# Side-chain substitutions in a minibinder against a putative amidase

The target was a putative amidase domain-containing protein from Bacillales.

Target sequence: MEGDDVMYNRERAVAYANTYWNSHNPAFRFFRTDDCTNFISQCLYAGGFPMVGGRDRTKGWWYRQGRPDNWSYSWAVANSFYWFLRSRAQQVSRVEDLQLGDVICYDFEGDGRWNHSTIVTYKDENGQAYVNAHTNNSQYRYWPYQDSAAWTPRIKYAFFHIR

Starting minibinder sequence: MVEATIEIIAAFLRRAGYSDATDEQLRRMARWIYENPEGAARSFAGRGHTPIFEHARELLRRVNLTPEQRRILERVFGR

Folding the sequences together gives this model.
């Protein structure tokens, strides 16, 4: 009965994303040139999204502090994170179906290799989503990312409802 | 005339922080801004807090532009 389901706390995830969008939490490794997925994973963890695994870097979704720290590929690599969410979260077809604390993954070239991840931190009254991210650090950025130099007309988006 | 404005917007973007973007990427973005400044403003302004947006706003105060070029870039970055 007690200690049953750990519900994903969207408010905590969003609070983390708003605290660290332009800095980094020293409890975790910082990837100076490619921190996008590591940051989103920290946001999900702050909301109580449970780690899975803990030894095999190719399996699950986990981060382990140590000397040195260690983590799964899905924790820090956008493409691995996409496939983990495909197996663990509910993919929805429209951005309007996302809630705060949900995730968007990006395949800028449309070639099946996912290369960016963001967390929804604001929604307007029309259901349009705004996101926080690292690399480049962003708060309340409009979700389609057309302002990214990497954007192409072939872009694919994946919308993940996190539970 | 249009192409000259697109080249000016592309050069502005490189100076604003897209320093590692290719010329092709910058021209695509510049054409998008030129053809749809309202949509671009949504992507760059409003609630957005990115280093590039802040940098572009600062740069806009310092550059020489025709009135036409300034209107376009002010719509997107000037708020």
């Amino acid at each position: 009965m007690e200690g049953d389901d750990v519900m994903y706390n969207r408010e905590r995830a969003v609070a983390y994303a708003n605290t660290y969008w332009n800095s980094h939490n020293p409890a975790f490794r910082f990837f100076r040139t490619d921190d996008c997925t590591n940051f989103i994973s920290q946001c999900l963890y702050a909301g109580g999204f449970p780690m899975v695994g803990g030894r095999d870097r190719t399996k699950g979704w986990w981060y382990r502090q140590g000397r040195p720290d260690n983590w799964s590929y899905s924790w820090a690599v956008a493409n691995s994170f996409y496939w983990f969410l495909r197996s663990r979260a509910q993919q929805v077809s429209r951005v309007e179906d996302l809630q705060l604390g949900d995730v968007i993954c990006y395949d800028f070239e449309g070639d099946g290799r996912w290369n960016h991840s963001t967390i929804v931190t604001y929604k307007d009254e029309n259901g349009q989503a705004y996101v926080n991210a690292h690399t480049n650090n962003s708060q309340y950025r409009y979700w389609p990312y057309q302002d990214s130099a990497a954007w192409t007309p072939r872009i694919k988006y994946a919308f993940f409802h996190i539970r | 005339m249009v192409e000259a404005t697109i080249e000016i917007i592309a050069a502005f973007l490189r100076r604003a922080g897209y320093s590692d973007a290719t010329d092709e990427q910058l021209r695509r973005m510049a054409r998008w801004i030129y053809e749809n400044p309202e949509g671009a403003a949504r992507s760059f302004a409003g609630r957005g807090h990115t280093p590039i947006f802040e940098h572009a706003r600062e740069l806009l105060r310092r550059v020489n532009l025709t009135p036409e070029q300034r209107r376009i870039l002010e719509r997107v970055f000037g708020r």

All structures and changes in binding described here were predicted by a computational model, and none was measured.

## 1. Arg47Trp

Arg47Trp was predicted to be an affinity-neutral substitution. In a binder loop, Arg47 had rested against the target's Tyr122 and Tyr140. The tryptophan instead met target Arg141 and Asp147, hydrogen bonding to the latter. With contacts also gained and lost elsewhere, this looked like an even trade, and the starting design remained the running best.

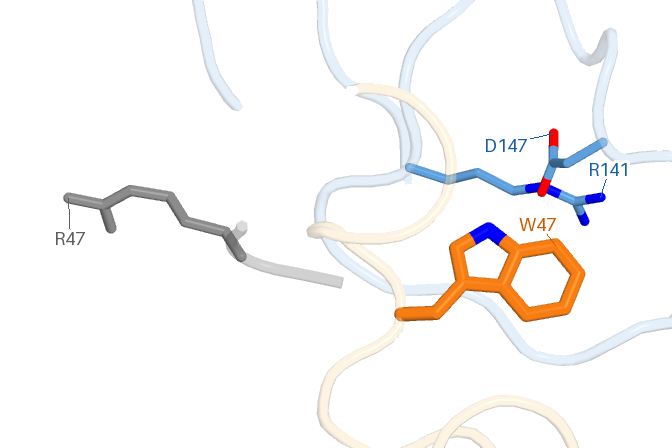
Arg47Trp near target Arg141 and Asp147, with the old binder laid onto the new pose, the old side chain in gray, the new one in orange and target residues in blue. Here and below, any dashes link polar atoms that lie close in one sampled model; the text follows the consensus of the predictions, so the two can differ.

## 2. Trp32Arg

Trp32Arg gave what was expected to be a far poorer binder than the running best. On the binder's second helix, Trp32 had lain against target Gln146 and Asp147. Arginine hydrogen bonded to the Gln146 backbone and touched target Trp151, but binder Gln25 and Arg28 lost hydrogen bonds to the target's backbone. The broad ring may have helped seat the whole helix, and it was retained.

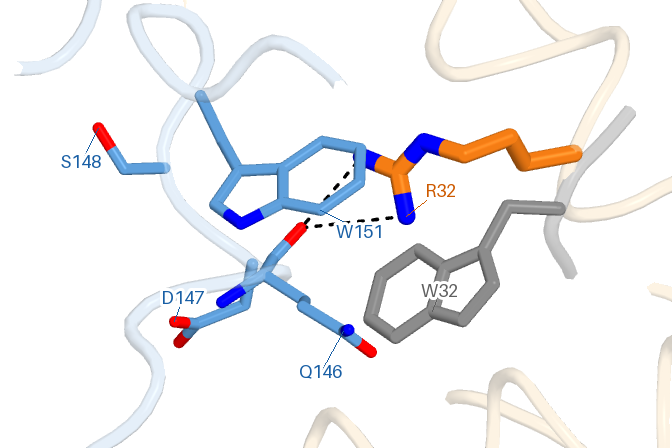
Trp32Arg with target Gln146, Asp147, Ser148 and Trp151.

## 3. Gly39Glu

With Gly39Glu, modelled target engagement improved over the running best. Gly39, on the binder's third helix, had no lasting contact with the target, whereas glutamate reached target Tyr142. Binder Arg28 also moved a hydrogen bond from the backbone of target Trp151 to that of Gln146. The added packing probably helped, and replacing a flexible glycine may have steadied the helix. Glu39 was carried forward.

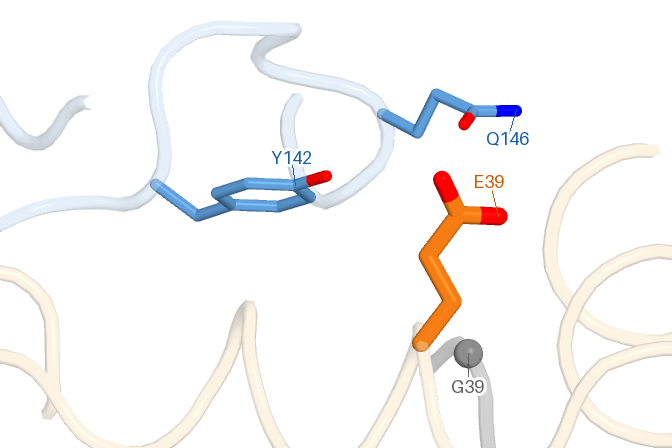
Gly39Glu with target Tyr142 and Gln146.

## 4. Phe53Arg

In the modelled complex, Phe53Arg was an affinity-enhancing substitution. Neither side chain made steady contact with the target from this position on the binder's fourth helix, so the contacts did not explain the gain. Arg53 joined Glu39 in the running best.

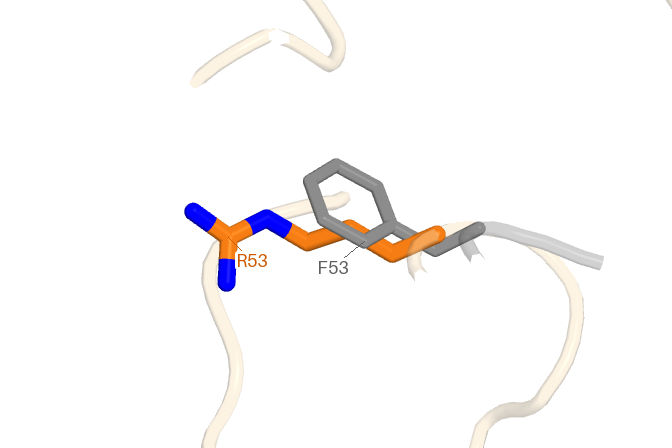
Phe53Arg, with no target residue close enough to be drawn.

## 5. Ser43Lys

The Ser43Lys variant was predicted to bind far more poorly than the running best. Ser43, on the binder's third helix, had sat against target Asp147. With lysine there, the binder could not be placed reliably on the target. A positive charge near an aspartate looks attractive, but the long side chain may not have fitted where serine did. Serine stayed.

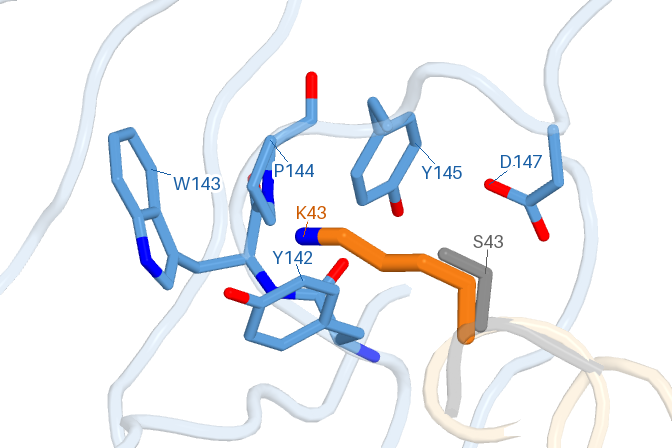
Ser43Lys laid onto the earlier design's pose, with target Tyr142, Trp143, Pro144, Tyr145 and Asp147.

## 6. Arg42Ala

Arg42Ala sharply reduced computed target engagement. From the binder's third helix, Arg42 had stretched across target Tyr130 and Tyr142, while alanine kept no steady contact. Arginine's long chain and flat guanidinium group suit aromatic rings, and a methyl group was probably too short to stand in for them. The substitution was dropped.

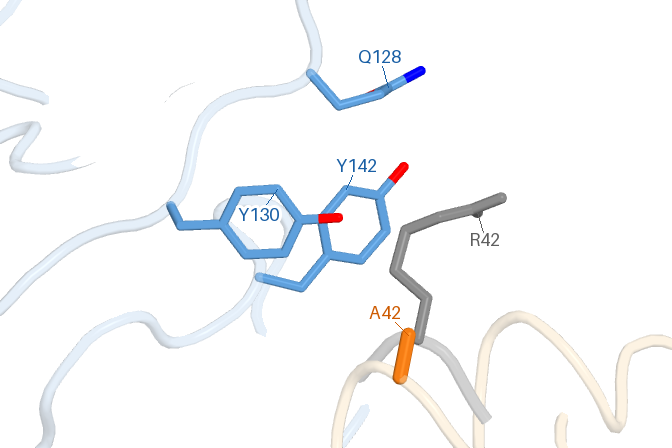
Arg42Ala with target Gln128, Tyr130 and Tyr142.

## 7. Met29Lys

Met29Lys was predicted to be strongly affinity-reducing. Met29, on the binder's second helix, had nestled against target Asp147 and Ala149. Lysine instead hydrogen bonded to the backbone of target Gln146 and Ser148, and its binder neighbour Arg28 lost its own bonds to those residues. Lysine seemed to give up methionine's packing only to take over partners that were already engaged. The running best was unchanged.

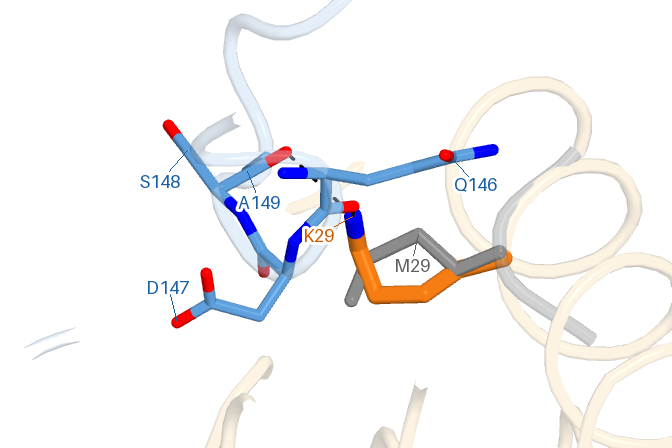
Met29Lys with target Gln146, Asp147, Ser148 and Ala149.

## 8. Trp32Arg

Trp32Arg, now in a binder carrying Glu39 and Arg53, was again expected to bind far more poorly than the running best. Here Trp32 had hydrogen bonded to target Gln146 as well as lying against it and Asp147. Arginine reached the Gln146 backbone and target Trp151, while binder Arg28 lost its hold on target Gln146, Ser148 and Trp151. The arginines, a helical turn apart, may have competed for the same patch. Trp32 was kept.

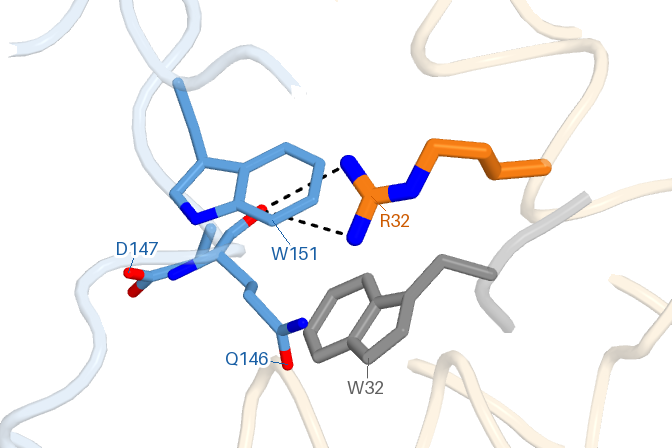
Trp32Arg with target Gln146, Asp147 and Trp151.

## 9. Phe44Glu

Phe44Glu left predicted target engagement far below that of the running best. Phe44, on the binder's third helix, had leaned on target Asp147, and the variant yielded no trustworthy arrangement of the complex. Losing the ring and bringing a negative charge toward an aspartate could both have contributed. The substitution was set aside.

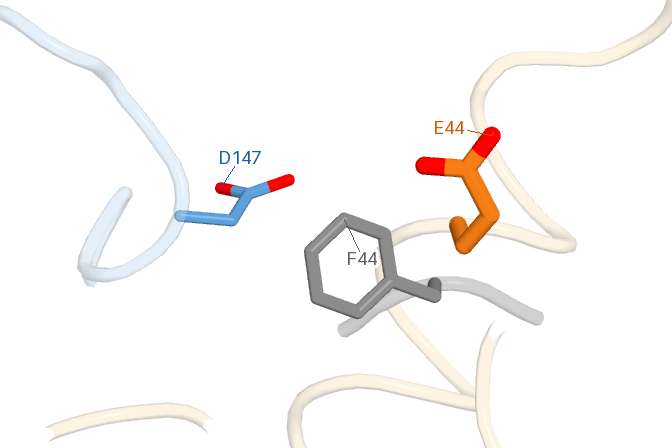
Phe44Glu with target Asp147.

## 10. Met29Arg

Met29Arg was computed to be a strongly affinity-reducing substitution. Methionine had fitted against target Asp147 and Ala149, but the variant's placement was too uncertain to assign new contacts. Together with the lysine result, this suggested that the nearby aspartate did not make position 29 a good home for positive charge. Met29 remained.

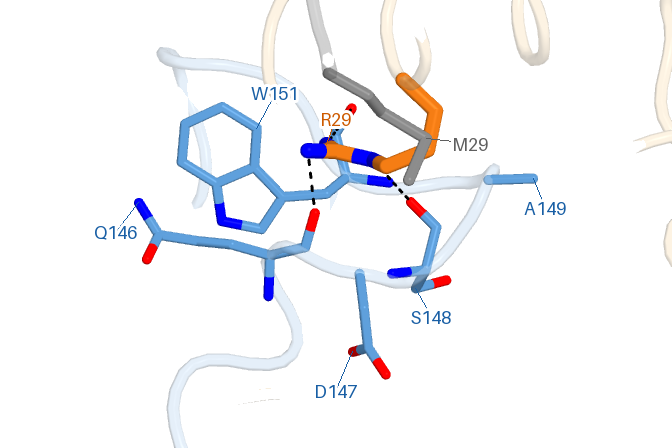
Met29Arg with target Gln146, Asp147, Ser148, Ala149 and Trp151.

## 11. Met29Tyr

Met29Tyr gave a far poorer predicted binder than the running best. No dependable pose emerged to show what replaced methionine's contacts with target Asp147 and Ala149. Tyrosine is uncharged, so charge alone could not account for this position's sensitivity. Its rigid ring may have been too bulky for a space that a flexible chain could fill. It was not carried forward.

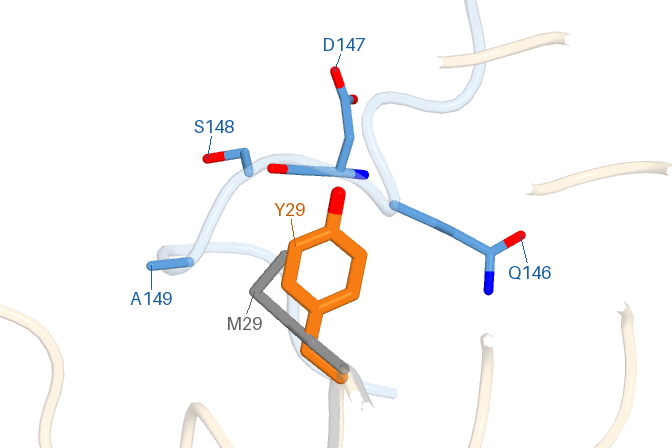
Met29Tyr laid onto the earlier design's pose, with target Gln146, Asp147, Ser148 and Ala149.

## 12. Met29Gln

Modelled target engagement fell steeply with Met29Gln. Glutamine exchanged methionine's packing against target Asp147 and Ala149 for a hydrogen bond to the Asp147 backbone. Among other shifts, binder Arg28 left the backbone of target Gln146 and Ser148 for that of Trp151.

Glutamine is close to methionine in size and flexibility, which pointed to its polarity as the problem. Taken together, the replacements suggested a need for a side chain both nonpolar and slender. The running best kept Met29.

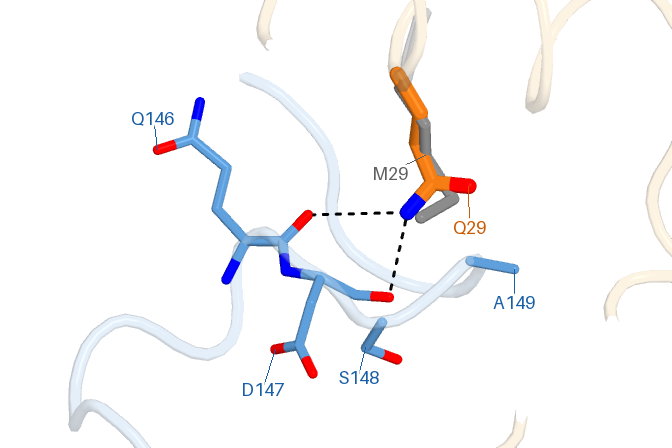
Met29Gln with target Gln146, Asp147, Ser148 and Ala149.

## 13. Thr50Pro

Thr50Pro was predicted to be affinity-enhancing. Thr50, in the loop after the binder's third helix, had no persistent target contact, and proline only grazed target Asn136. Next door, however, binder His49 gained a backbone-to-backbone hydrogen bond with target Asn137. Proline restricts backbone rotation, so it may have held the loop in a shape suited to that pairing. Pro50 joined Glu39 and Arg53 in the running best.

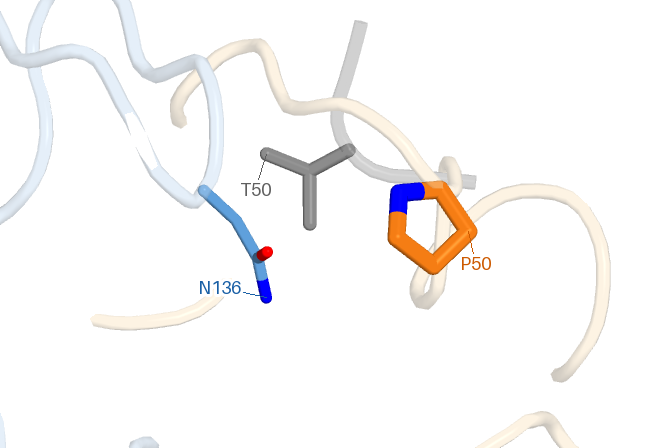
Thr50Pro with target Asn136, the old binder laid onto the new pose.

## 14. Gly48Arg

Gly48Arg was expected to make a poorer binder than the running best. In the same binder loop, Gly48 had only brushed target Trp21, Asn137 and Ser138. Arginine lay against Trp21 and hydrogen bonded to target Gln139.

In the running best, those had been the partners of binder Arg47, which now lost them, including its backbone pairing with Gln139. Arg47 instead formed a salt bridge with target Asp147, close to the like charge of target Arg141. Displacing it apparently cost more than the new contacts repaid, and Gly48 stayed.

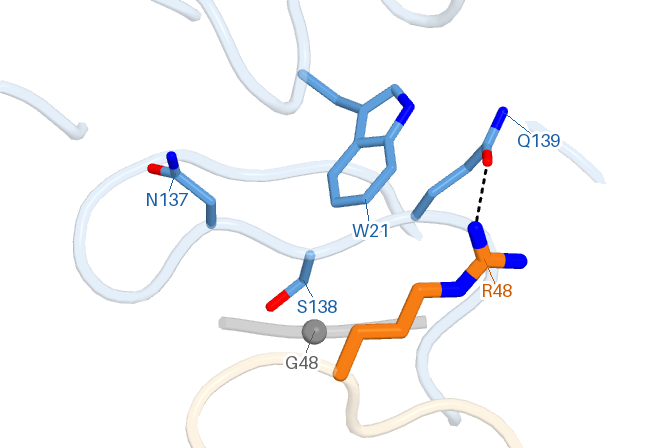
Gly48Arg with target Trp21, Asn137, Ser138 and Gln139.

## 15. Gly48Phe

With Gly48Phe, predicted target engagement was comparable to the running best. Glycine's glancing contacts gave way to a ring resting on target Arg141. Binder His49 picked up target Asn22, while binder Ser43 lost touch with target Tyr142. Binder Arg47 kept its partners, suggesting that bulk at position 48 was tolerable if that neighbour was undisturbed. The substitution was not adopted.

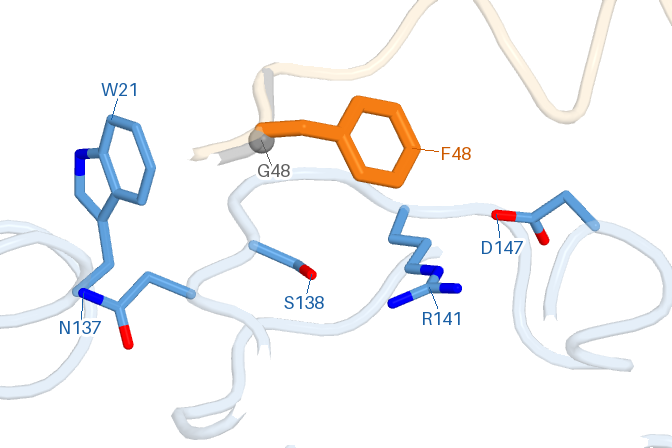
Gly48Phe with target Trp21, Asn137, Ser138, Arg141 and Asp147.

## 16. Arg28Leu

In the modelled complex, Arg28Leu was affinity-reducing. From the binder's second helix, Arg28 had lain along target Trp151 and hydrogen bonded to the backbone of target Gln146 and Ser148. Leucine still met Trp151 and added target Pro153, but its side chain could not donate hydrogen bonds. Binder Met29 also lost contact with target Ala149. Nonpolar packing alone seemed an incomplete replacement, and Arg28 was retained.

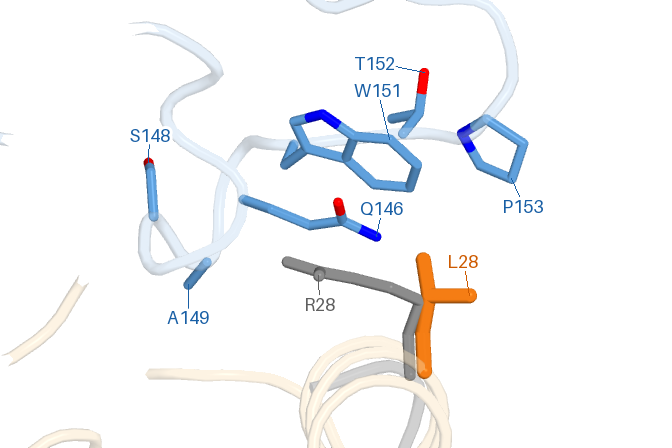
Arg28Leu with target Gln146, Ser148, Ala149, Trp151, Thr152 and Pro153.

## 17. Trp32Arg

Trp32Arg, with Pro50 now also present, once more gave a far poorer predicted binder than the running best. Arginine touched target Gln146 but lacked tryptophan's hydrogen bond to it and its contact with target Asp147. Binder Arg28 lost its bond to the target's Ser148 backbone, and binder Ser43 parted from target Tyr142. Arg28 had been disturbed in every background tried, supporting the idea that Trp32 helped position it. The running best stood.

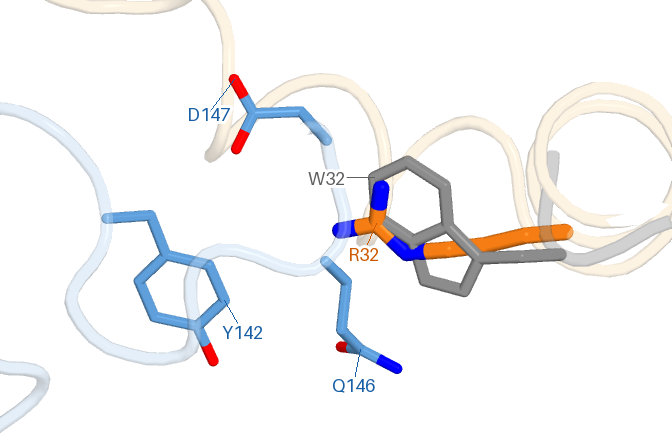
Trp32Arg with target Tyr142, Gln146 and Asp147.

## 18. Phe44His

Phe44His reduced computed target engagement relative to the running best. Histidine sat against target Asp147 as phenylalanine had, so the contacts did not explain the loss. The penalty was smaller than with glutamate, consistent with a preference for a nonpolar ring that a smaller, more polar ring only partly met. Phe44 was kept.

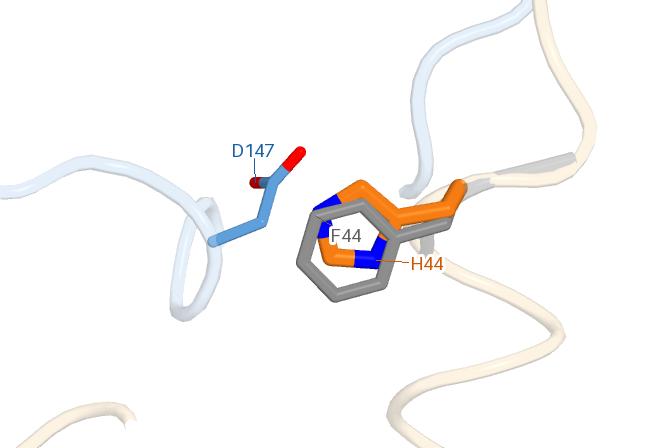
Phe44His with target Asp147.

## The final design

The best design overall carried Gly39Glu + Phe53Arg + Thr50Pro. It was predicted to bind far better than the starting design, and its interface was modelled with confidence.

Final minibinder sequence: MVEATIEIIAAFLRRAGYSDATDEQLRRMARWIYENPEEAARSFAGRGHPPIREHARELLRRVNLTPEQRRILERVFGR

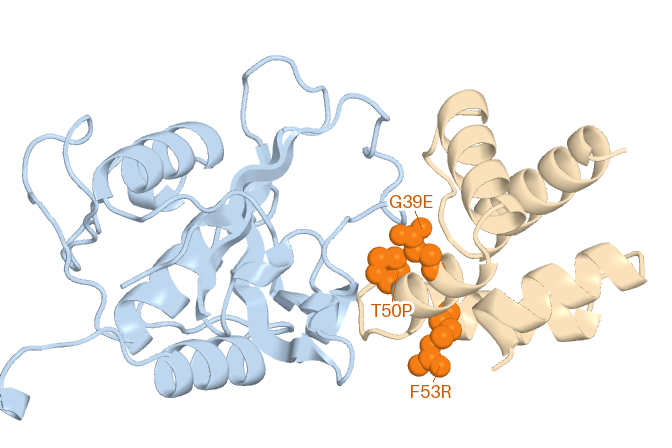
The whole final complex, with the target in pale blue, the binder in pale orange and the side chains that differ from the start as orange spheres.

## What this target wants from a binder

The predictions favored a close fit to the target loop from Gln146 to Trp151. On the binder's second helix, that meant a slender nonpolar methionine at 29, a broad tryptophan ring at 32, and an arginine at 28 able both to pack and to hydrogen bond to the target's backbone. Binder Tyr18 and Gln25 also bonded to that backbone, though neither was varied.

On the binder's third helix, the predictions favored side chains long enough to reach the target's tyrosines: Glu39 against Tyr142, and Arg42 against Tyr130 and Tyr142. Beside target Asp147, they preferred the binder's small Ser43 and nonpolar Phe44.

In the following binder loop, they favored proline at 50, with Arg47 and His49 paired to the backbone of target Gln139 and Asn137. Tryptophan at 47 in the starting design and phenylalanine at 48 later on were tolerated without benefit. Arginine was preferred to phenylalanine at 53, for reasons the contacts did not reveal.

The substitutions predicted to be worth avoiding were polar or bulky residues at 29, polar ones at 44, leucine at 28 and truncation at 42. Positive charge also fared badly at 29, 32 and 43, despite the nearby target Asp147, and was unfavorable at 48. In several variants a new hydrogen bond came at a neighbour's expense, so each added contact is best weighed against those it displaces.